Variable lymphocyte receptor B cassette, from the sea lamprey Petromyzon marinus, poses a problem of mixed chemistry. Its strands and adjoining loops display aromatic rings among histidines, amides and charges of both signs, so a binder must cover greasy surface while accommodating polar neighbours.

Target sequence (possibly a single domain): SCSVFYGFQRTNCEAKGLSSVPSEIPDNTQWLNLNSNRMESLPEGVFDRVVPHSLALYDNQLSALPAGVFDRLINLKELYFSNNQLTSLPAGCFDKLTKLMTLHLSSKQLTDLPEGGFDRLVNLQHLGLCCMKLTELPSGAFDKLTRLKQLGLDQN

Starting nanobody: QVQLVESGGGLVQAGGSLRLSCAASGFIGRIETMGWYRQAPGKEREFVAAILRRIRFTYYADSVKGRFTISRDNAKNTVYLQMNSLKPEDTAVYYCAVGDFPSWDEEEGYDYWGQGTQVTVSS

The two are predicted to dock like this:
């Protein structure tokens, strides 16, 4: 089971062999670490109850994301889901994340980015896209990211 | 017991270079984020740089970008800070910090802190 740090609103589920997001995560979790598990998918509505401001899903086996999976996470500041098996991203999957400051979505199977997919991320400072199989970047993909300090496109 | 041991601080003339290191021992599990903070006399502690384990993504405070380089050796659980083109305003006690969350710029995201090493840059 996951480790819970009561005084810090942190729930650490890293490397627990999980195939799904546990139902036991406390409602007040602000920092949720699901890194290094065996999740292949996320159920629709999985983040309806727990709405952290930092969410980590590195090193899973996610092949797709449900439409609107992040829509309730309106206060999310950090989203990490690099090193999965995503081949595409749902249209508008980041559109509600207007407070997001850090996004890492590097994935070796991801060949395309949705048009306008980052346009609503006006507070984004760090974007990690390295090591993907991108065939091309959408025109103007980063034009709205006026606060961007760091863009990781290394050797795509 | 987790221990963080900083080294490499000292006195250097402006324009010079120093390399800090911080070795973490006794940590159970993997260290996700390793970072450096600094505190000058009479000032609040401030973020300097951080590096994530899995994607090796690096983050820098604006005041050090282009002059400082962070790196890590995951086999040794050691983080390094190469500081070039040092200025008197870089004078501070430098602290390393580590955590098991990938959050990099909030002090609450770091579980353990070193005792600090003094860097003094003379003009």
């Amino acid at each position: 089971s996951c480790s819970v740090f009561y005084g810090f609103q942190r729930t650490n589920c890293e490397a627990k062999g999980l195939s799904s997001v546990p139902s036991e995560i406390p409602d007040n979790t602000q920092w949720l670490n699901l890194n290094s598990n065996r999740m292949e998918s996320l159920p629709e509505g999985v983040f309806d109850r727990v709405v952290p401001h930092s969410l980590a899903l590195y090193d899973n086996q996610l092949s797709a994301l449900p439409a609107g999976v992040f829509d309730r996470l309106i206060n999310l500041k950090e989203l990490y889901f690099s090193n999965n098996q995503l081949t595409s991203l749902p249209a508008g999957c980041f559109d509600k994340l207007t407070k997001l400051m850090t996004l890492h979505l590097s994935s070796k199977q991801l060949t395309d980015l949705p048009e306008g997919g980052f346009d609503r991320l006006v507070n984004l400072q760090h974007l990690g896209l390295c090591c993907m199989k991108l065939t091309e970047l959408p025109s103007g993909a980063f034009d709205k990211l006026t606060r961007l300090k760091q863009l990781g496109l290394d050797q795509n | 017991q987790v221990q963080l041991v900083e080294s490499g601080g000292g006195l250097v003339q402006a324009g010079g270079s120093l390399r800090l290191s911080c070795a973490a021992s006794g940590f159970i599990g993997r260290i996700e984020t390793m970072g450096w903070y600094r505190q000058a006399p009479g000032k609040e502690r401030e973020f300097v740089a951080a590096i994530l384990r899995r994607i090796r993504f690096t983050y820098y405070a604006d005041s050090v970008k282009g002059r400082f380089t962070i790196s890590r050796d995951n086999a040794k659980n050691t983080v390094y800070l190469q500081m070039n083109s040092l200025k008197p305003e870089d004078t501070a006690v430098y602290y390393c910090a580590v955590g098991d969350f990938p959050s990099w710029d909030e002090e609450e995201g770091y579980d353990y802190w070193g005792q600090g090493t003094q860097v003094t840059v003379s003009s």

Residues are numbered sequentially along each chain, without an antibody numbering scheme, and all mutations are in the binder. Every structure and effect on binding described here came from computer prediction, not from experiment.

## Trial 1: R54K and E108R

Binder R54, in CDR2, lay against target Y58 and formed a salt bridge with target D59. In CDR3, E108 rested on target W31, its backbone hydrogen-bonded to target R10. Replacing both left predicted affinity about the same, and the starting sequence remained the working design. Both new residues kept these contacts, probably because lysine preserves the charge at 54 and the contacts at 108 need no acid.

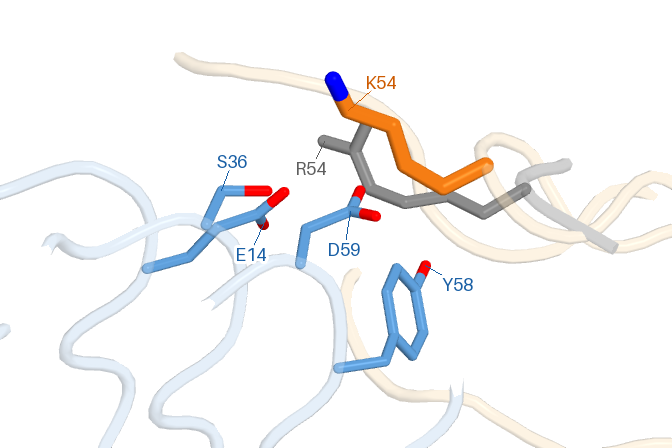
R54K with target Y58 and D59; close-ups show the old side chain in gray, the new in orange and target residues in blue. Here and below, any dashes link polar atoms that lie close in one sampled model; the text goes by what most predictions agree on, which may be fewer bonds.

## Trial 2: Y59T and E108I

Y59 in CDR2 hydrogen-bonded to target H104 and leaned on target H126. It was shortened to threonine, while E108, beside target W31, became isoleucine. The modelled interaction got weaker. No reliable binding pose emerged, so neither new contacts nor individual blame could be assigned.

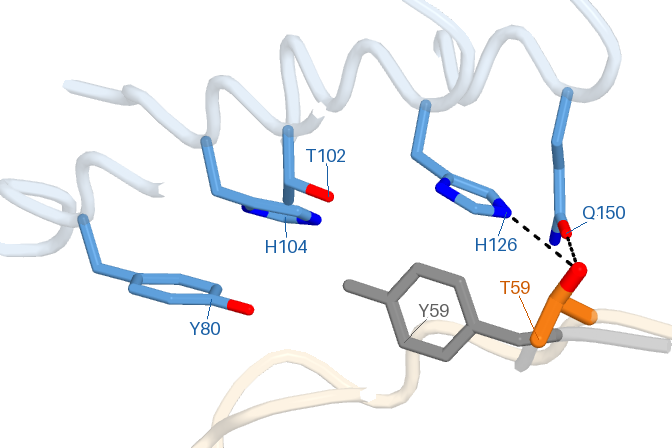
Y59T with target T102, H104 and H126.

## Trial 3: T58Q

T58 in CDR2 used its backbone to hydrogen-bond with target Q150. Glutamine here was neither superior nor inferior by the score. It only grazed Q150, while binder W104 gained a backbone bond to target E78, perhaps offsetting the loss.

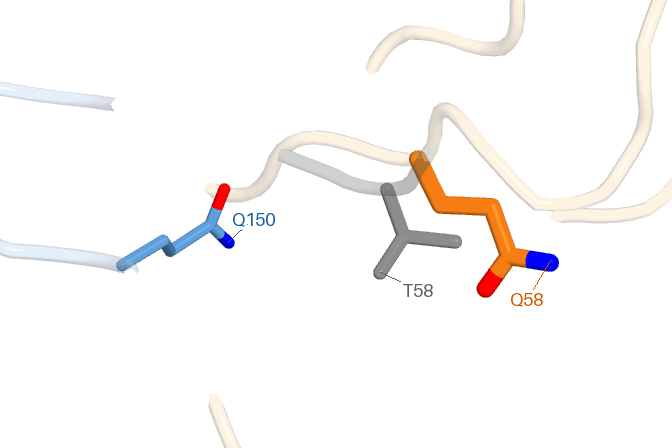
T58Q beside target Q150.

## Trial 4: Y59H

This time Y59, the partner of target H104 and H126, was changed alone. Predicted affinity decreased, and again the complex could not be placed with confidence. Histidine and threonine both lack tyrosine's reach, which may be needed to engage the two target histidines together.

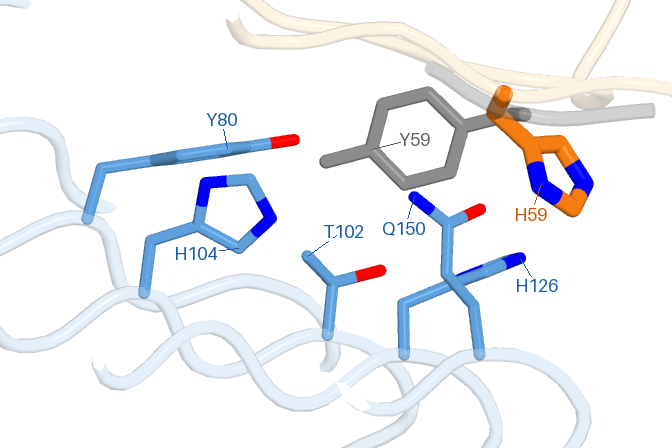
Y59H with target T102, H104 and H126.

## Trial 5: D111A

Alanine replaced D111, a CDR3 residue salt-bridged to target R10. The modelled interaction held roughly steady, although A111 made no lasting contact and binder T58 lost its bond to target Q150. The bridge may have been dispensable because binder D100 also paired with R10.

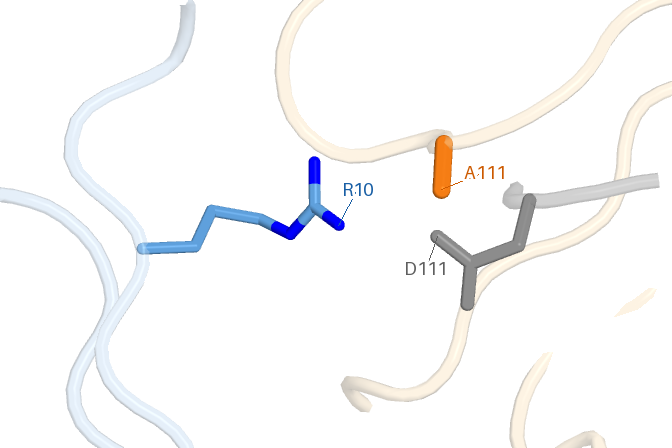
D111A beside target R10.

## Trial 6: F57Y

F57 in CDR2 covered target H104, G128, Q150 and G152. Adding a hydroxyl made little difference to predicted affinity. Y57 retained only H104, but a salt bridge appeared between binder R30 and target E14 and may have compensated.

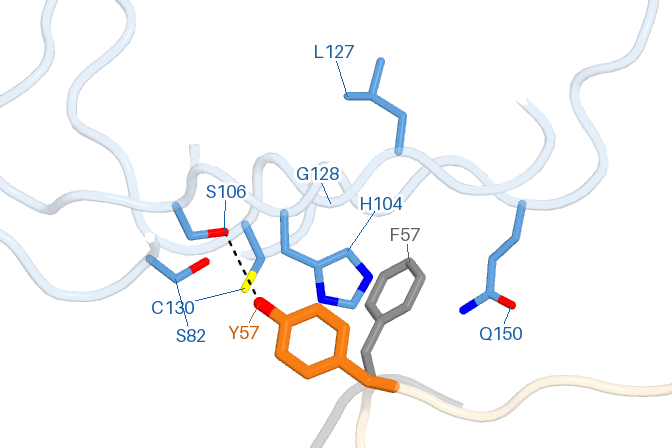
F57Y with target H104, G128 and Q150.

## Trial 7: G109T

G109 in CDR3 scarcely reached target W31. With threonine there, the design was about level by the score and was not adopted. T109 did settle against W31, and binder F101 picked up target T11, but this added packing apparently counted for little.

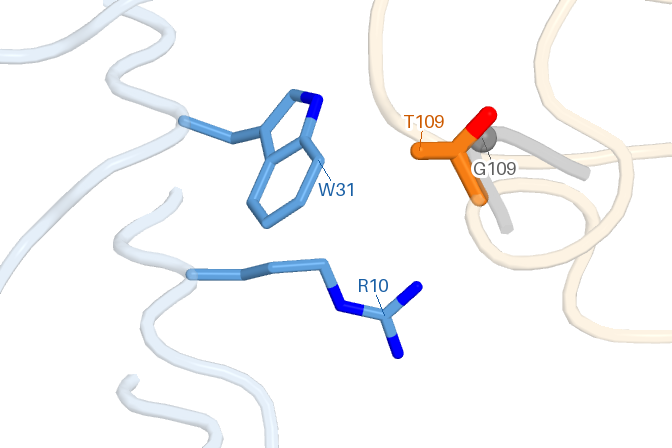
G109T with target R10 and W31.

## Trial 8: G109I

The same glycine at the edge of target W31 next became isoleucine. The modelled interaction got stronger, making this the working design. I109 lay against W31 and formed a backbone hydrogen bond to target R10. Elsewhere, binder R30 paired with target E14 and F101 reached target T11, while D100 lost its bonds to target N12 and N33. Isoleucine probably covers the indole ring with more nonpolar surface than threonine can.

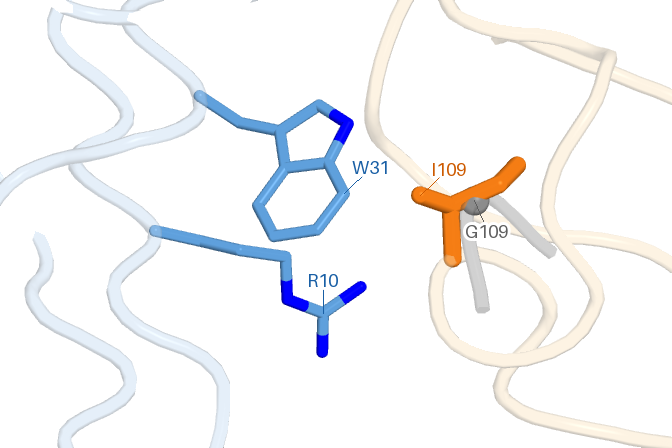
G109I with target R10 and W31.

## Trial 9: T58L and W104D

T58 now only brushed target Q150, while W104 in CDR3 hydrogen-bonded to target T102 and rested on target H126. The double mutant was inferior by the score. L58 made a backbone bond to Q150, but D104 lost both tryptophan contacts and sat near the like charge of target E78. Binder Y59 also lost its bond to target H104. Trading a large ring for a repelled acid is the likelier cause, though it was not tested alone.

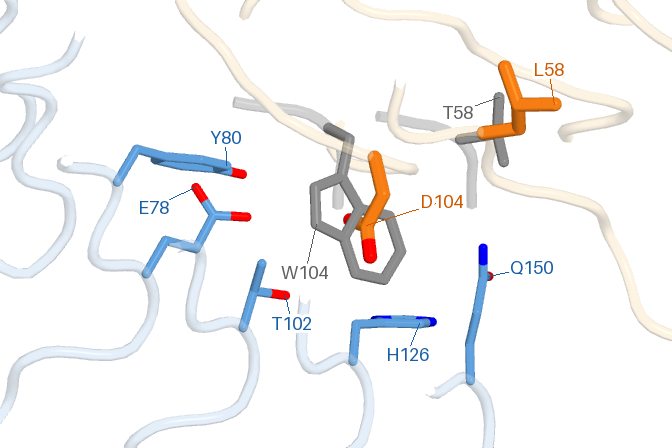
W104D and T58L with target E78, T102, H126 and Q150.

## Trial 10: E32H and D105Y

Two binder acids faced target acids: E32 in CDR1 was near E14, while hydrogen-bonding to target Y58, and D105 in CDR3 was near E78. Predicted affinity increased when both were replaced, and the pair joined the working design. H32 hydrogen-bonded to E14, and Y105 bonded to target H53 while covering target K77, E78 and M101. Each mutation plausibly exchanged repulsion for a useful contact, but their shares could not be separated.

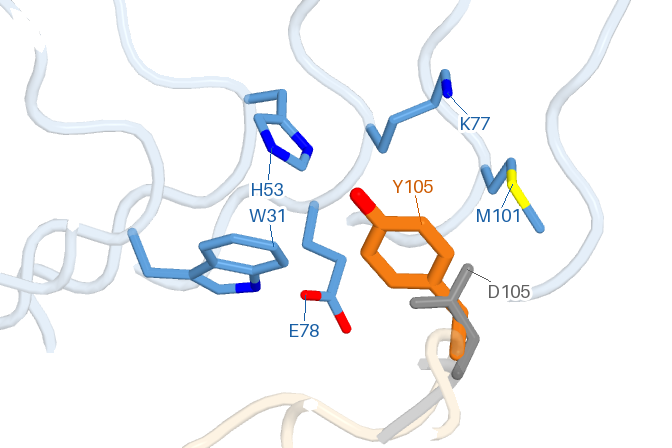
D105Y with target H53, K77, E78 and M101.

## Trial 11: F57L and F101Y

F57 by now spanned target H104, H126, L127, Q150 and G152. F101 in CDR3 lay across target R10, T11, N12, W31, L32 and N33. Changing both made the modelled interaction much weaker. L57 kept only H104. Y101 left R10, T11 and N12, and hydrogen-bonded to target S54 and the nearby backbone. These new bonds seemingly could not repay the packing lost at two sites.

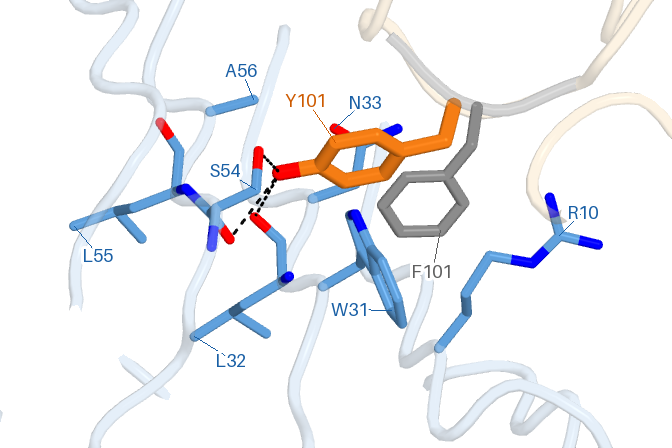
F101Y with target W31, L32, N33 and S54.

## Trial 12: F57Q and F101L

The same phenylalanines, centred near target H104 and W31 respectively, became glutamine and leucine. Predicted affinity decreased. Q57 touched just H104, and L101 held target R10, N12 and W31 but lost T11, L32 and N33. Either loss could be responsible, since neither replacement offers a broad, flat ring.

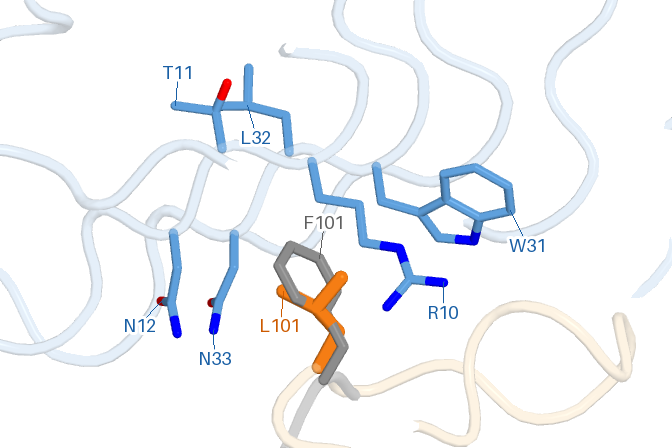
F101L with target R10, N12 and W31.

## Trial 13: I109Q

Glutamine replaced the isoleucine resting on target W31. The result was inferior by the score. Q109 still touched W31, although binder F57 slipped off target H126. Together with the threonine result, this suggests that the ring prefers a wholly nonpolar partner at 109.

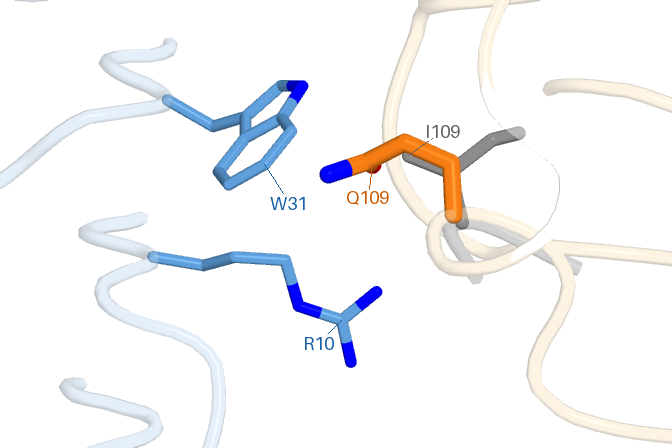
I109Q with target R10 and W31.

## Trial 14: F101D

F101, spread across the target's R10–N12 and W31–N33 strands, was changed alone to aspartate. The modelled interaction got weaker, even though D101 formed a salt bridge with target R10 and hydrogen bonds to target N12 and N33. Burying a charge costs hydration, and these bonds probably could not replace the ring's packing.

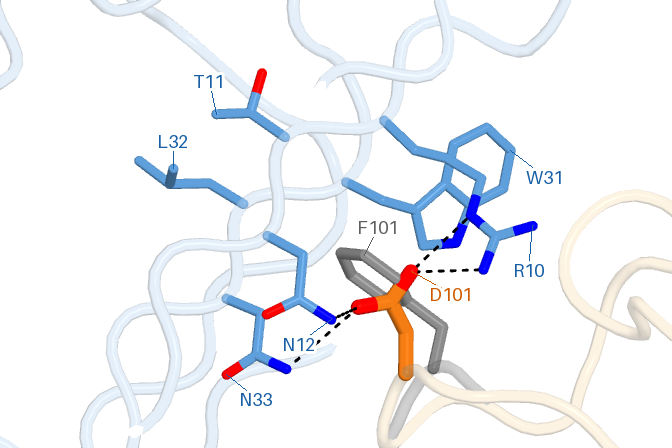
D101 in place of F101, with target R10, N12, W31 and N33.

## Trial 15: S103T and Y105D

S103 in CDR3 hydrogen-bonded to target W31 and E78, while Y105 engaged target H53, K77, E78 and M101. Predicted affinity decreased sharply with this pair. T103 kept only the E78 bond, and D105 gave up the tyrosine's contacts and put negative charge beside E78 again. That reversal is consistent with trial 10, though the threonine may have contributed.

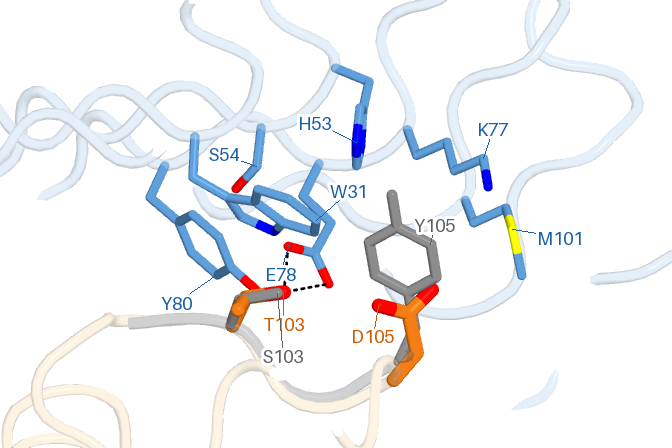
S103T and Y105D with target W31, K77, E78 and M101.

## Trial 16: R30S and E108R

R30 in CDR1 formed a salt bridge with target E14, and E108 lay on target W31. Mutating both left the modelled interaction essentially unchanged, so neither was kept. S30 had no steady partner, while R108 stayed on W31 and hydrogen-bonded to target Q30. Either the bridge mattered little or the new bond balanced its loss.

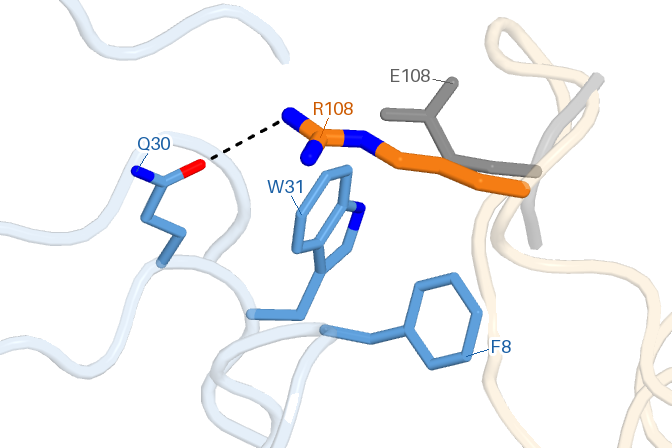
E108R with target F8, Q30 and W31.

## Trial 17: Y105I

Isoleucine replaced the tyrosine that bonded to target H53 and covered target K77, E78 and M101. This variant was superior by the score and became the working design. I105 kept the packing without the H53 bond. Binder E106 regained a salt bridge to target K77, and R30 lost its own to target E14. A compact hydrophobe may suit the methionine and the aliphatic stems of its charged neighbours while leaving room for E106.

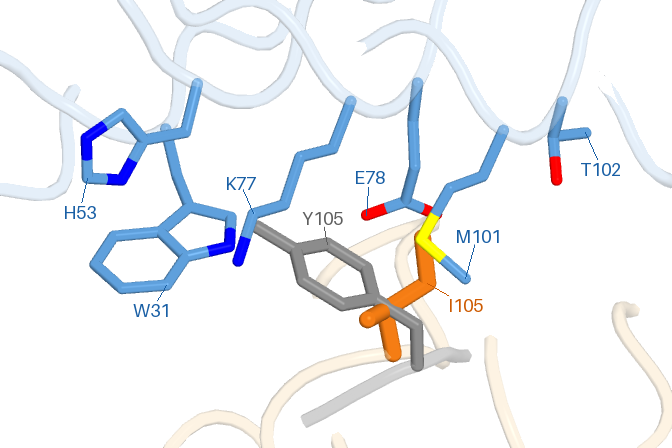
Y105I with target K77, E78 and M101.

## What the target wants

The best design carried E32H, D105I and G109I. It was far superior to the start by the score, with a confidently predicted interface.

Final sequence: QVQLVESGGGLVQAGGSLRLSCAASGFIGRIHTMGWYRQAPGKEREFVAAILRRIRFTYYADSVKGRFTISRDNAKNTVYLQMNSLKPEDTAVYYCAVGDFPSWIEEEIYDYWGQGTQVTVSS

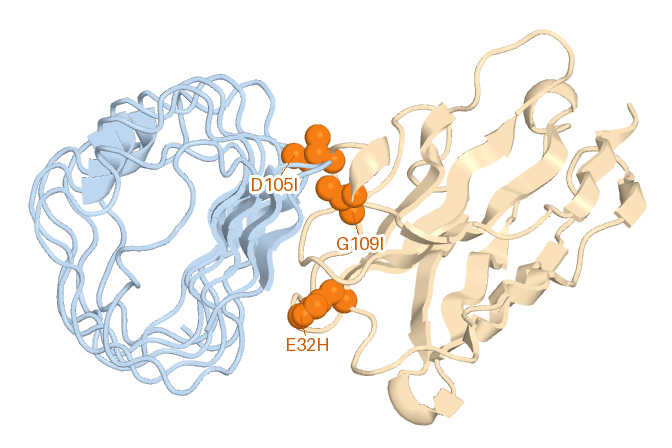
The final complex, with the target pale blue, the binder pale orange and side chains differing from the start as orange spheres.

The predictions favor an aromatic core. Binder F101 should span the target strands bearing N12 and W31, and Y59 should meet target H104 and H126. F57 and W104 flank those histidines and are also worth keeping, although their losses came only in paired mutations and tyrosine was tolerated at 57.

Around that core, the predictions favor isoleucine at binder 109 against target W31, and at 105 against target K77, E78 and M101. Histidine at 32 offers target E14 a hydrogen bond, though it was never tested alone. Binder positions 30, 54, 58, 108 and 111 each accepted a substitution with little predicted effect.

The models argue against acids at binder 104 or 105 near target E78, shorter side chains at 59, and trading nonpolar packing at 101 or 109 for polar groups.